# Antibody mutations at a helical site on an archaeal AsnC family regulator

Target, an archaeal AsnC family transcriptional regulator: METVYVLINVESGALEPVMKKIAEMKNVKDVAVVTGAYDILARIEGEYITDVLTSVVRGIRQIEGVTYTETLVVVKL

Starting antibody Fv: VH: QVQLVQSGAEVKKPGSSVKVSCKASGYNFDQQYIHWVRQAPGQGLEWMGWIDPEFGLTQYNEKFKGRVTITADKSTSTAYMELSSLRSEDTAVYYCARDVYNTFYWGQGTTVTVSS VL: DIQMTQSPSSLSASVGDRVTITCKASQNIGTNLAWYQQKPGKAPKSLISSASTLQSGVPSRFSGSGSGTDFTLTISSLQPEDFATYFCQQQDLYPSTFGQGTKVEIK

A model of the two together, with the target as the first chain:
């Protein structure tokens, strides 16, 4: 099981619509509005990292109003 | 302003290779897929593949398997498409396009002519 | 691969005419369809995304409709600048595929 966190920025006025769309996506386990340099933090889990990157993270970027994403792949020590 | 500026026209002989560049500006290069699409004279559009510039992941149209290579250089915000083993039927205008919310915004196109 | 069939392949029309172009997918693609306009020697220009969403700066005389396999681009009152070739594109399944185009010519 692979875990990814995505930091997300959105256009003015797009926060609630984007949050709703992310929360409905397959493999999204949590989504929160956060303070700081980003607007949204999402936690995503999937069996294969390449599937997460090519379907889930890409899917977030295709939501109208999403302006920037940064993907954090969990490293198991 | 957002732009995709492609390299200039090329004339190539059969059996050679061509590498077309696509320089992006005005947005975060790693945030949008770059697609390559070609159009033969008087013909429709044919999708060749995409690259995710952030991770270097690609997918190609099987019709070009083994002949097309798509790469990206984040430090110069430039995508490249290389087509090898050129044939006369590869004569076309080659476009790069950025994928924004499931629609394409296109570069100006690069004419590649393959002739003896 | 998903085949996209446009009709008609060409049409002649006058300024002010209502023009309808259809696009049929060989399988259900939901609303994952885009429409483009292309003038000779130019790159395609995005008109419609997601079957019906008008792109910024595109005149309201353009509209798109449909879902599943059958899609329509409509120009409600044709203008001189609308004489061009129009393409549909599916983005539901790779390889992404385009219709063969519909050339709209002045009558």

The site covered the target's helical stretch from Thr50 to Gln62, the loop from Ile63 to Val66, and the following strand through Thr71. Antibody residues are labelled heavy or light and numbered sequentially along each chain; all other residues belong to the target.

All structures and binding outcomes here were computed, not measured. Each design was built on and compared with the template, the best design up to that point.

## Asparagine in place of heavy Asp99, tyrosine in place of heavy Asn102

In CDR-H3, heavy Asp99 formed a salt bridge with Arg58 and a hydrogen bond to Gln62, while heavy Asn102 only grazed both. The double mutant severely underperformed in silico and could not be placed reliably on the target. Losing the charge opposite Arg58 was a plausible cause, but this design did not separate the mutations.

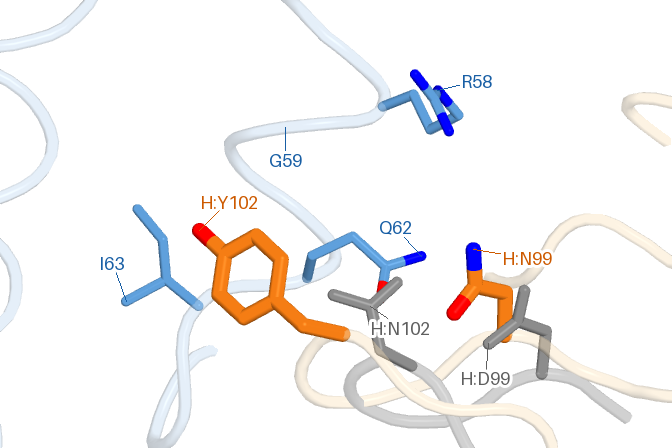
Asparagine and tyrosine in place of heavy Asp99 and Asn102 near Arg58 and Gln62, with old side chains gray, new ones orange and target residues blue. Each close-up shows one of several predicted models, with close polar atoms joined by dashes; a bond that most other predictions lack is treated as absent in the text.

## Lysine in place of heavy Val100

Heavy Val100, also in CDR-H3, brushed Gln62. The mutation was predicted to be beneficial, and this design became the template. Lysine made only marginal contact with Gln62 and Val66, while the salt bridge from heavy Asp52 to Arg61 and the hydrogen bond from light Tyr94 to Arg58 disappeared. The contacts did not explain the gain.

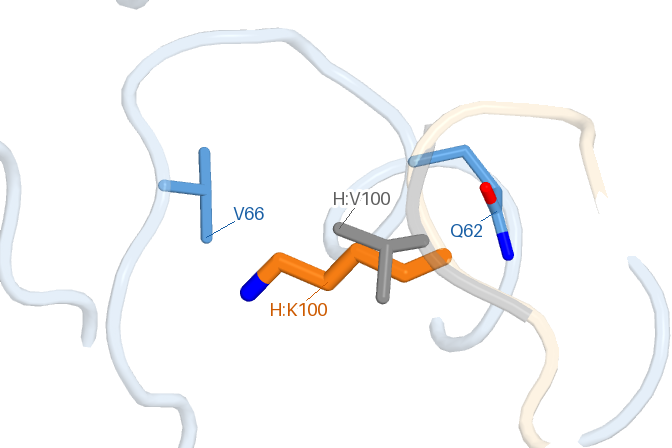
Lysine in place of heavy Val100, with Gln62 and Val66.

## Alanine in place of heavy Asp99

This mutation removed the carboxylate that bonded to Arg58 and Gln62. Predicted affinity decreased sharply, and no dependable binding mode emerged. Neither alanine nor the asparagine tried earlier carries a charge, which suggested that Arg58 needed an acidic partner here.

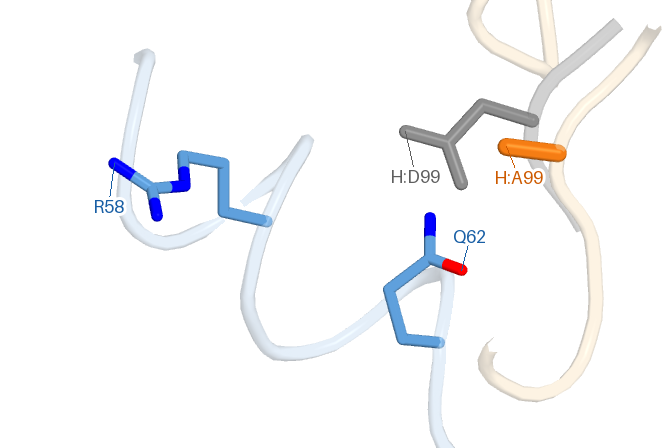
Alanine in place of heavy Asp99, with Arg58 and Gln62.

## Leucine in place of heavy Asp52

Heavy Asp52, in CDR-H2, had only slight contact with Arg61 in this template. The predicted effect was strongly negative, leaving the complex poorly defined. A hydrophobic side chain may have suited the neighbourhood of Arg61 badly, or the aspartate may have supported the loop's shape.

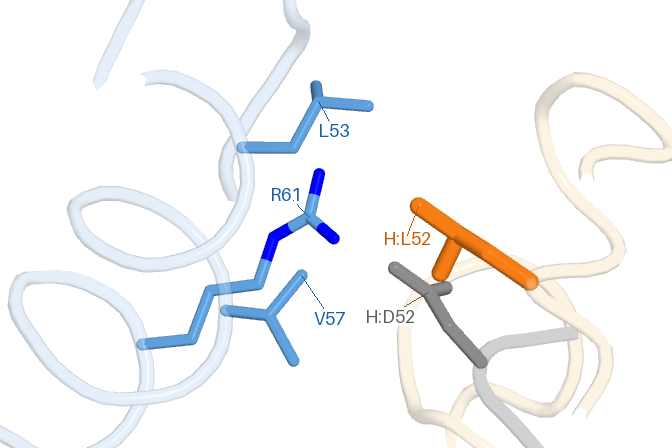
Leucine in place of heavy Asp52, with Leu53, Val57 and Arg61.

## Serine in place of heavy Lys100, valine in place of heavy Tyr101

Heavy Lys100 skimmed Gln62 and Val66. Heavy Tyr101 lay along Gln62, Ile63 and Glu64, hydrogen bonding to the backbone of Gly65 and Val66 and, through its own backbone, to Gln62. The pair was predicted to be highly deleterious, with no trustworthy placement. Valine lacks tyrosine's reach and hydroxyl, a likely problem, although serine may have contributed.

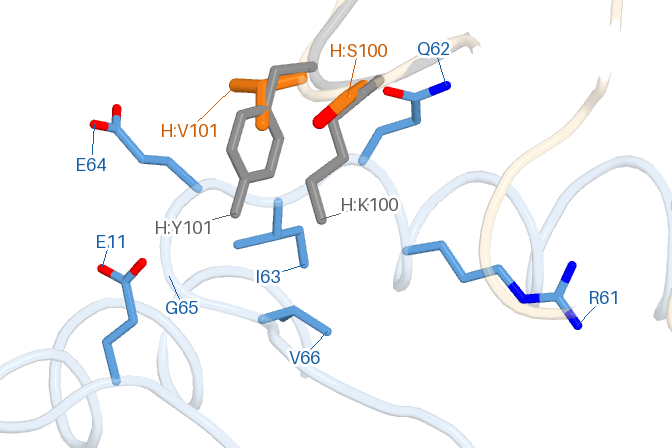
Serine and valine in place of heavy Lys100 and Tyr101, with Glu11 and Arg61 through Val66.

## Aspartate in place of heavy Tyr33

Heavy Tyr33, in CDR-H1, rested against Arg58. The mutant outperformed the template in silico by a wide margin and replaced it. The aspartate formed a salt bridge with Arg58, heavy Trp50 gained packing against Val57 and Arg58, and heavy Asp52 reached Val57, although heavy Asp99 lost its bond to Gln62. The small acid probably both complemented the arginine and let the helix settle closer.

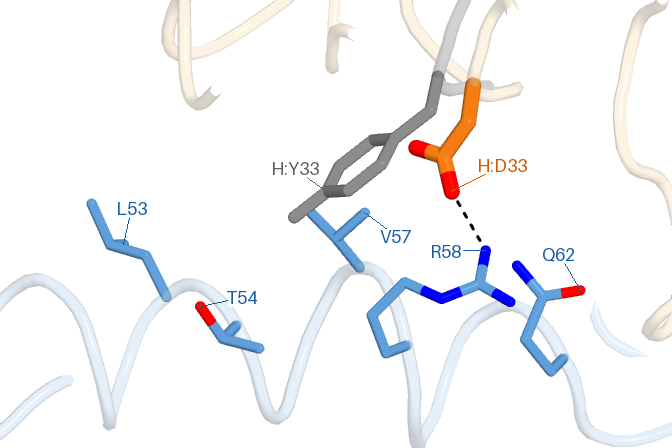
Aspartate in place of heavy Tyr33, with Thr54, Val57, Arg58 and Gln62.

## Leucine in place of heavy Asp33 and of heavy Tyr101

Heavy Asp33 paired with Arg58, and heavy Tyr101 spanned Gln62 to Val66. These mutations were expected to reduce affinity greatly. Heavy Leu33 made no lasting contact, and heavy Leu101 held Gln62 and Glu64 but lost Ile63 and the bonds to Gly65 and Val66. Heavy Asp99 lost its salt bridge and heavy Trp50 left Val57 and Arg58, though light Tyr94 now leaned on Arg58. Either loss of polar chemistry could have been responsible.

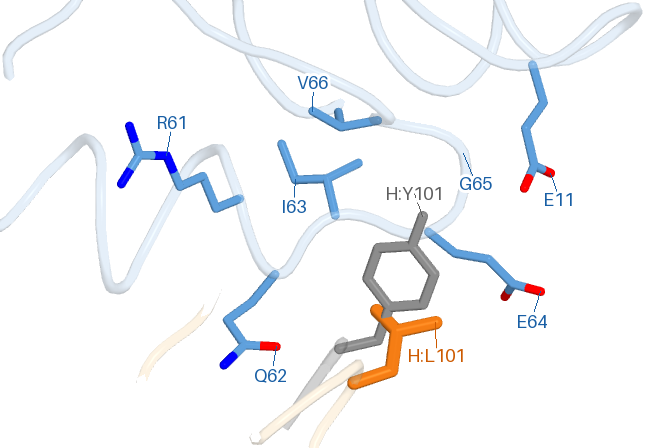
Leucine in place of heavy Tyr101, with Glu11 and Arg61 through Val66.

## Valine in place of light Leu33

Light Leu33, in CDR-L1, had no persistent contact with the target. The mutation was predicted to be neutral and was not kept. Valine also stayed clear of the interface, which probably explained the tolerance, although heavy Asn102 lost a hydrogen bond to Arg58.

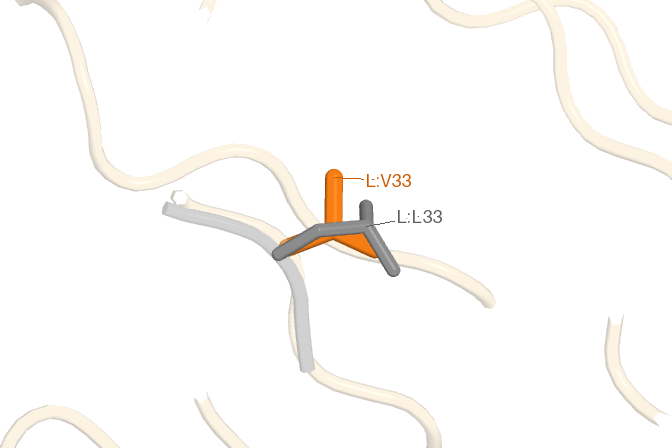
Valine in place of light Leu33, with no target residue close enough to show.

## Tyrosine in place of heavy Asn102

Heavy Asn102 now hydrogen bonded to Arg58 and met Gln62 through both packing and a backbone bond. Predicted affinity was essentially unchanged, so the template stood. Tyrosine preserved the Gln62 contacts, lay against Arg58 and bonded to its backbone. New hydrogen bonds from heavy Asp99 to Gln62 and light Gln91 to Arg58 brought no net gain. This tolerance pointed to heavy Asn99 as the first design's problem, though the templates differed.

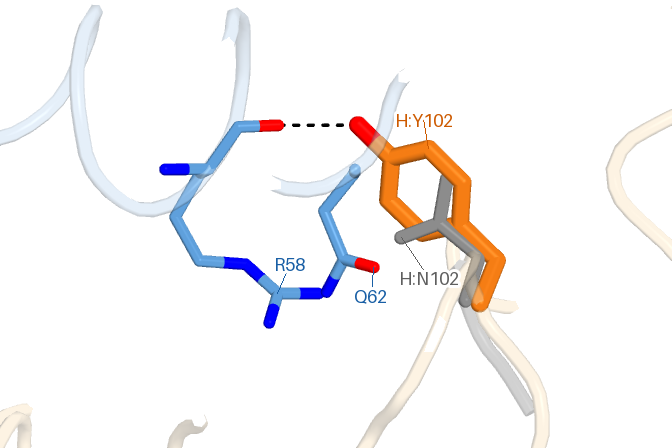
Tyrosine in place of heavy Asn102, with Arg58 and Gln62.

## Valine in place of heavy Gln31

Heavy Gln31, in CDR-H1, lay against Tyr68 and hydrogen bonded to the backbone of Thr69. The predicted effect was large and negative. Valine lost both contacts and merely grazed Arg61. The strand's exposed backbone apparently called for a side chain long and polar enough to bond to it.

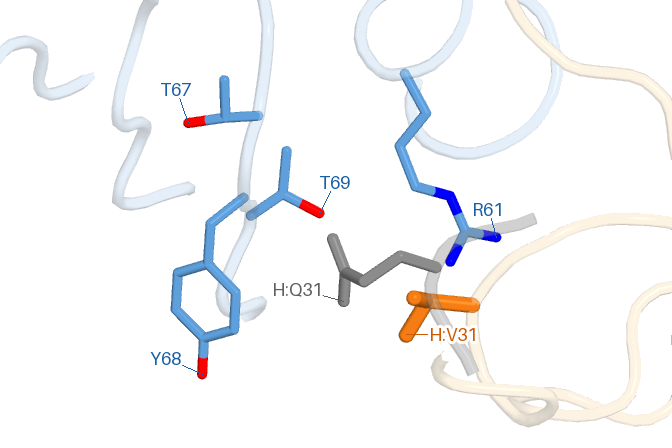
Valine in place of heavy Gln31, with Arg61, Tyr68 and Thr69.

## Arginine in place of heavy Leu57

Heavy Leu57, in CDR-H2, made hydrophobic contact with Leu53. The design underperformed badly in silico and had no reliable binding mode. A long, charged side chain was probably a poor match for this nonpolar patch.

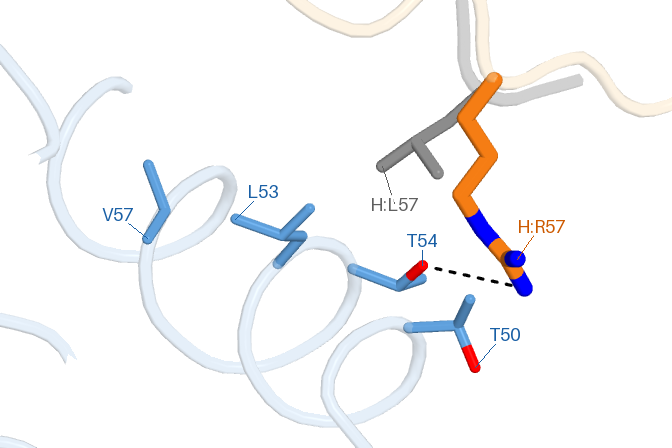
Arginine in place of heavy Leu57, with Thr50, Leu53, Thr54 and Val57.

## Leucine in place of heavy Asp30, threonine in place of light Pro95

Heavy Asp30, in CDR-H1, lightly touched Arg61, and light Pro95, in CDR-L3, had no stable target contact. Together the mutations were expected to enhance affinity, and both entered the template. Heavy Leu30 bonded to Arg61 through its backbone, while light Thr95 brushed Arg58. That arginine gained hydrogen bonds from heavy His35, light Gln91 and the light Asp92 backbone, and lost those from heavy Asn102 and light Tyr94. The benefit may have come from loop rearrangement, but neither mutation was tested alone.

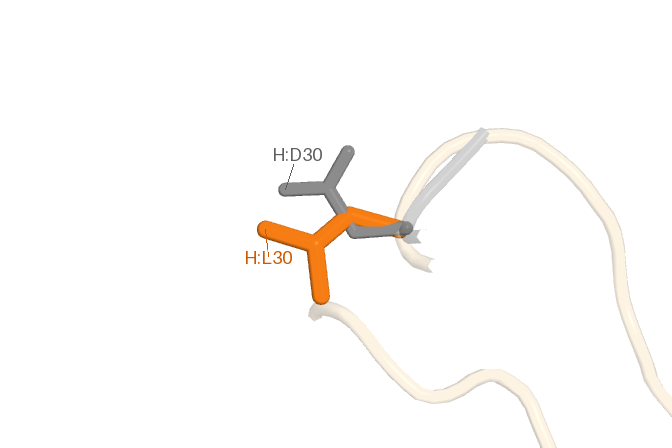
Leucine in place of heavy Asp30, with no target residue close enough to show.

## Tyrosine in place of heavy Leu57, proline in place of heavy Lys100

Heavy Leu57 now sat against Thr50 and Leu53, and heavy Lys100 skimmed Gln62. Predicted affinity decreased steeply. The tyrosine kept Thr50 but lost Leu53, and proline only grazed Arg61 and Gln62. Heavy Asp33 gained contact with Val57, but heavy Tyr101 lost its Gln62 packing and its bonds to Gly65 and Val66. Proline may have distorted CDR-H3, compounding a poor aromatic fit near Leu53.

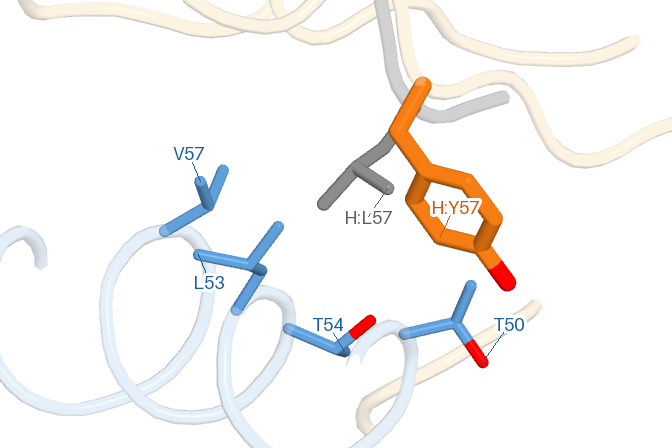
Tyrosine in place of heavy Leu57, with Thr50, Leu53, Thr54 and Val57.

## Alanine in place of heavy Leu57

This mutation shortened the side chain covering Thr50 and Leu53. It was predicted to be deleterious. Alanine was apparently too small to reach either residue. Heavy Asp52 also left Val57, and the backbone bonds from heavy Leu30 and light Asp92 vanished. New packing of heavy Asp33 against Arg58 and light Leu93 against Ser55 did not compensate.

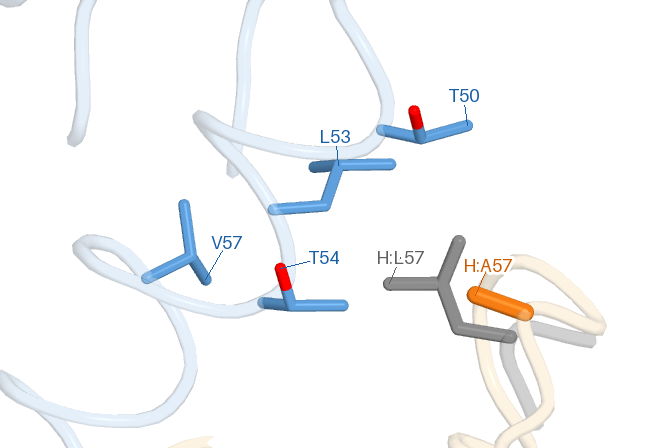
Alanine in place of heavy Leu57, with Thr50, Leu53, Thr54 and Val57.

## Tyrosine in place of heavy Phe55, phenylalanine in place of heavy Leu57

Heavy Phe55, in CDR-H2, nestled against Leu53, Val57 and Thr71, beside heavy Leu57 on Thr50 and Leu53. The design underperformed in silico. The tyrosine retained only a glancing contact with Thr71, and the new phenylalanine lay against Thr50 and Thr54. Neither covered Leu53, a likely cost that could not be assigned to one mutation.

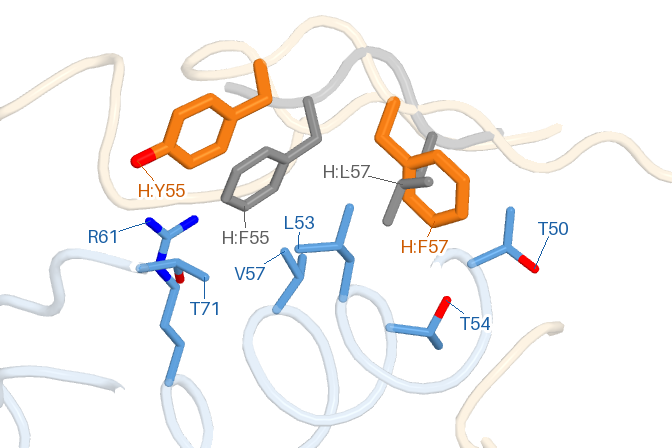
Tyrosine and phenylalanine in place of heavy Phe55 and Leu57, with Thr50, Leu53, Thr54, Val57 and Thr71.

## Methionine in place of heavy Phe55

Here the ring contacting Leu53, Val57 and Thr71 was exchanged alone. The predicted effect was negligible, and phenylalanine stayed. Methionine only brushed Thr71 and Val73, and heavy Leu30, heavy His35 and light Asp92 lost their hydrogen bonds. However, heavy Glu54 gained bonds to the side chain and backbone of Thr71, and heavy Asp33 met Val57, perhaps offsetting those losses.

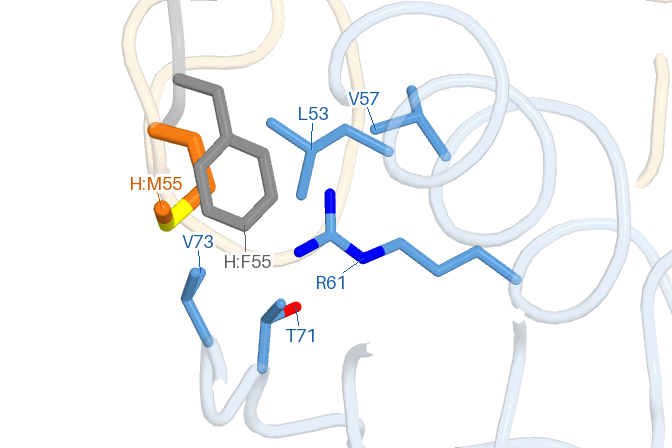
Methionine in place of heavy Phe55, with Leu53, Val57, Thr71 and Val73.

## Aspartate in place of light Leu93

Light Leu93, in CDR-L3, rested against Thr54 and Arg58 and bonded to Arg58 through its backbone. The mutation was predicted to be neutral and was not carried forward. Aspartate kept the backbone bond but lost the packing and formed no salt bridge, suggesting that the side chain mattered little.

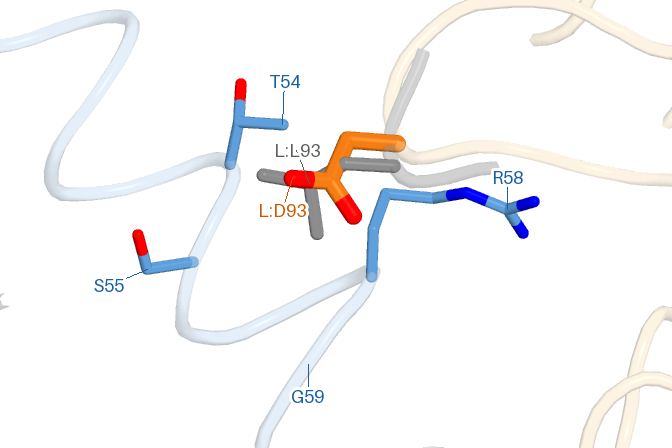
Aspartate in place of light Leu93, with Thr54, Ser55 and Arg58.

## Serine in place of light Tyr94

Light Tyr94 hydrogen bonded to Asp51 and leaned on Thr54. The design performed on a par with the template in silico and was not adopted. Serine only grazed Arg58, and light Leu93 also lost Thr54, so these contacts appeared dispensable.

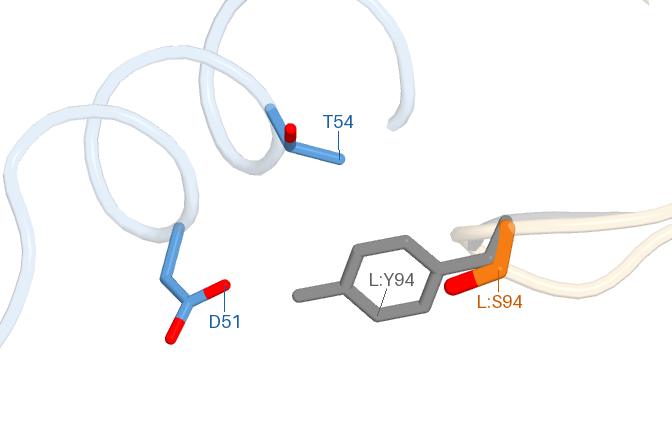
Serine in place of light Tyr94, with Asp51 and Thr54.

## The final design

The best design carried leucine in place of heavy Asp30, aspartate in place of heavy Tyr33, lysine in place of heavy Val100 and threonine in place of light Pro95. It far outperformed the starting antibody in silico, with a confidently modelled interface.

Final sequence: VH: QVQLVQSGAEVKKPGSSVKVSCKASGYNFLQQDIHWVRQAPGQGLEWMGWIDPEFGLTQYNEKFKGRVTITADKSTSTAYMELSSLRSEDTAVYYCARDKYNTFYWGQGTTVTVSS VL: DIQMTQSPSSLSASVGDRVTITCKASQNIGTNLAWYQQKPGKAPKSLISSASTLQSGVPSRFSGSGSGTDFTLTISSLQPEDFATYFCQQQDLYTSTFGQGTKVEIK

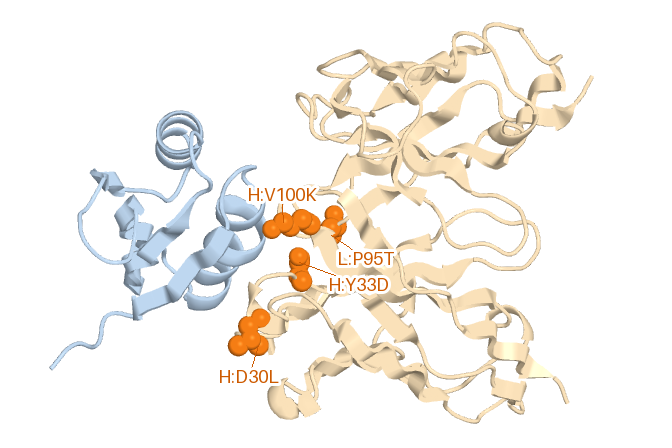
The final complex, with the target pale blue, the antibody pale orange and side chains differing from the start as orange spheres.

## What this target wants from a binder

The predictions favored acids around the target's arginines. Arg58 paired with heavy Asp33 and Asp99, and in the final model Arg61 paired with heavy Asp52 and Glu54. Another acid at light position 93 added nothing.

They also favored long side chains able to hydrogen bond to exposed target backbone: heavy Gln31 at Thr69 and, on evidence from double mutants only, heavy Tyr101 at Gly65 and Val66. The patch around Leu53 was best served by a medium aliphatic residue, heavy Leu57, with phenylalanine or methionine at heavy position 55. Heavy position 102 and light positions 33, 93 and 94 tolerated the mutations tried.

The modelled results argued against uncharged replacements for the aspartates facing Arg58 and Arg61, against short nonpolar residues at heavy position 31, and against charged, tiny or possibly aromatic residues at heavy position 57.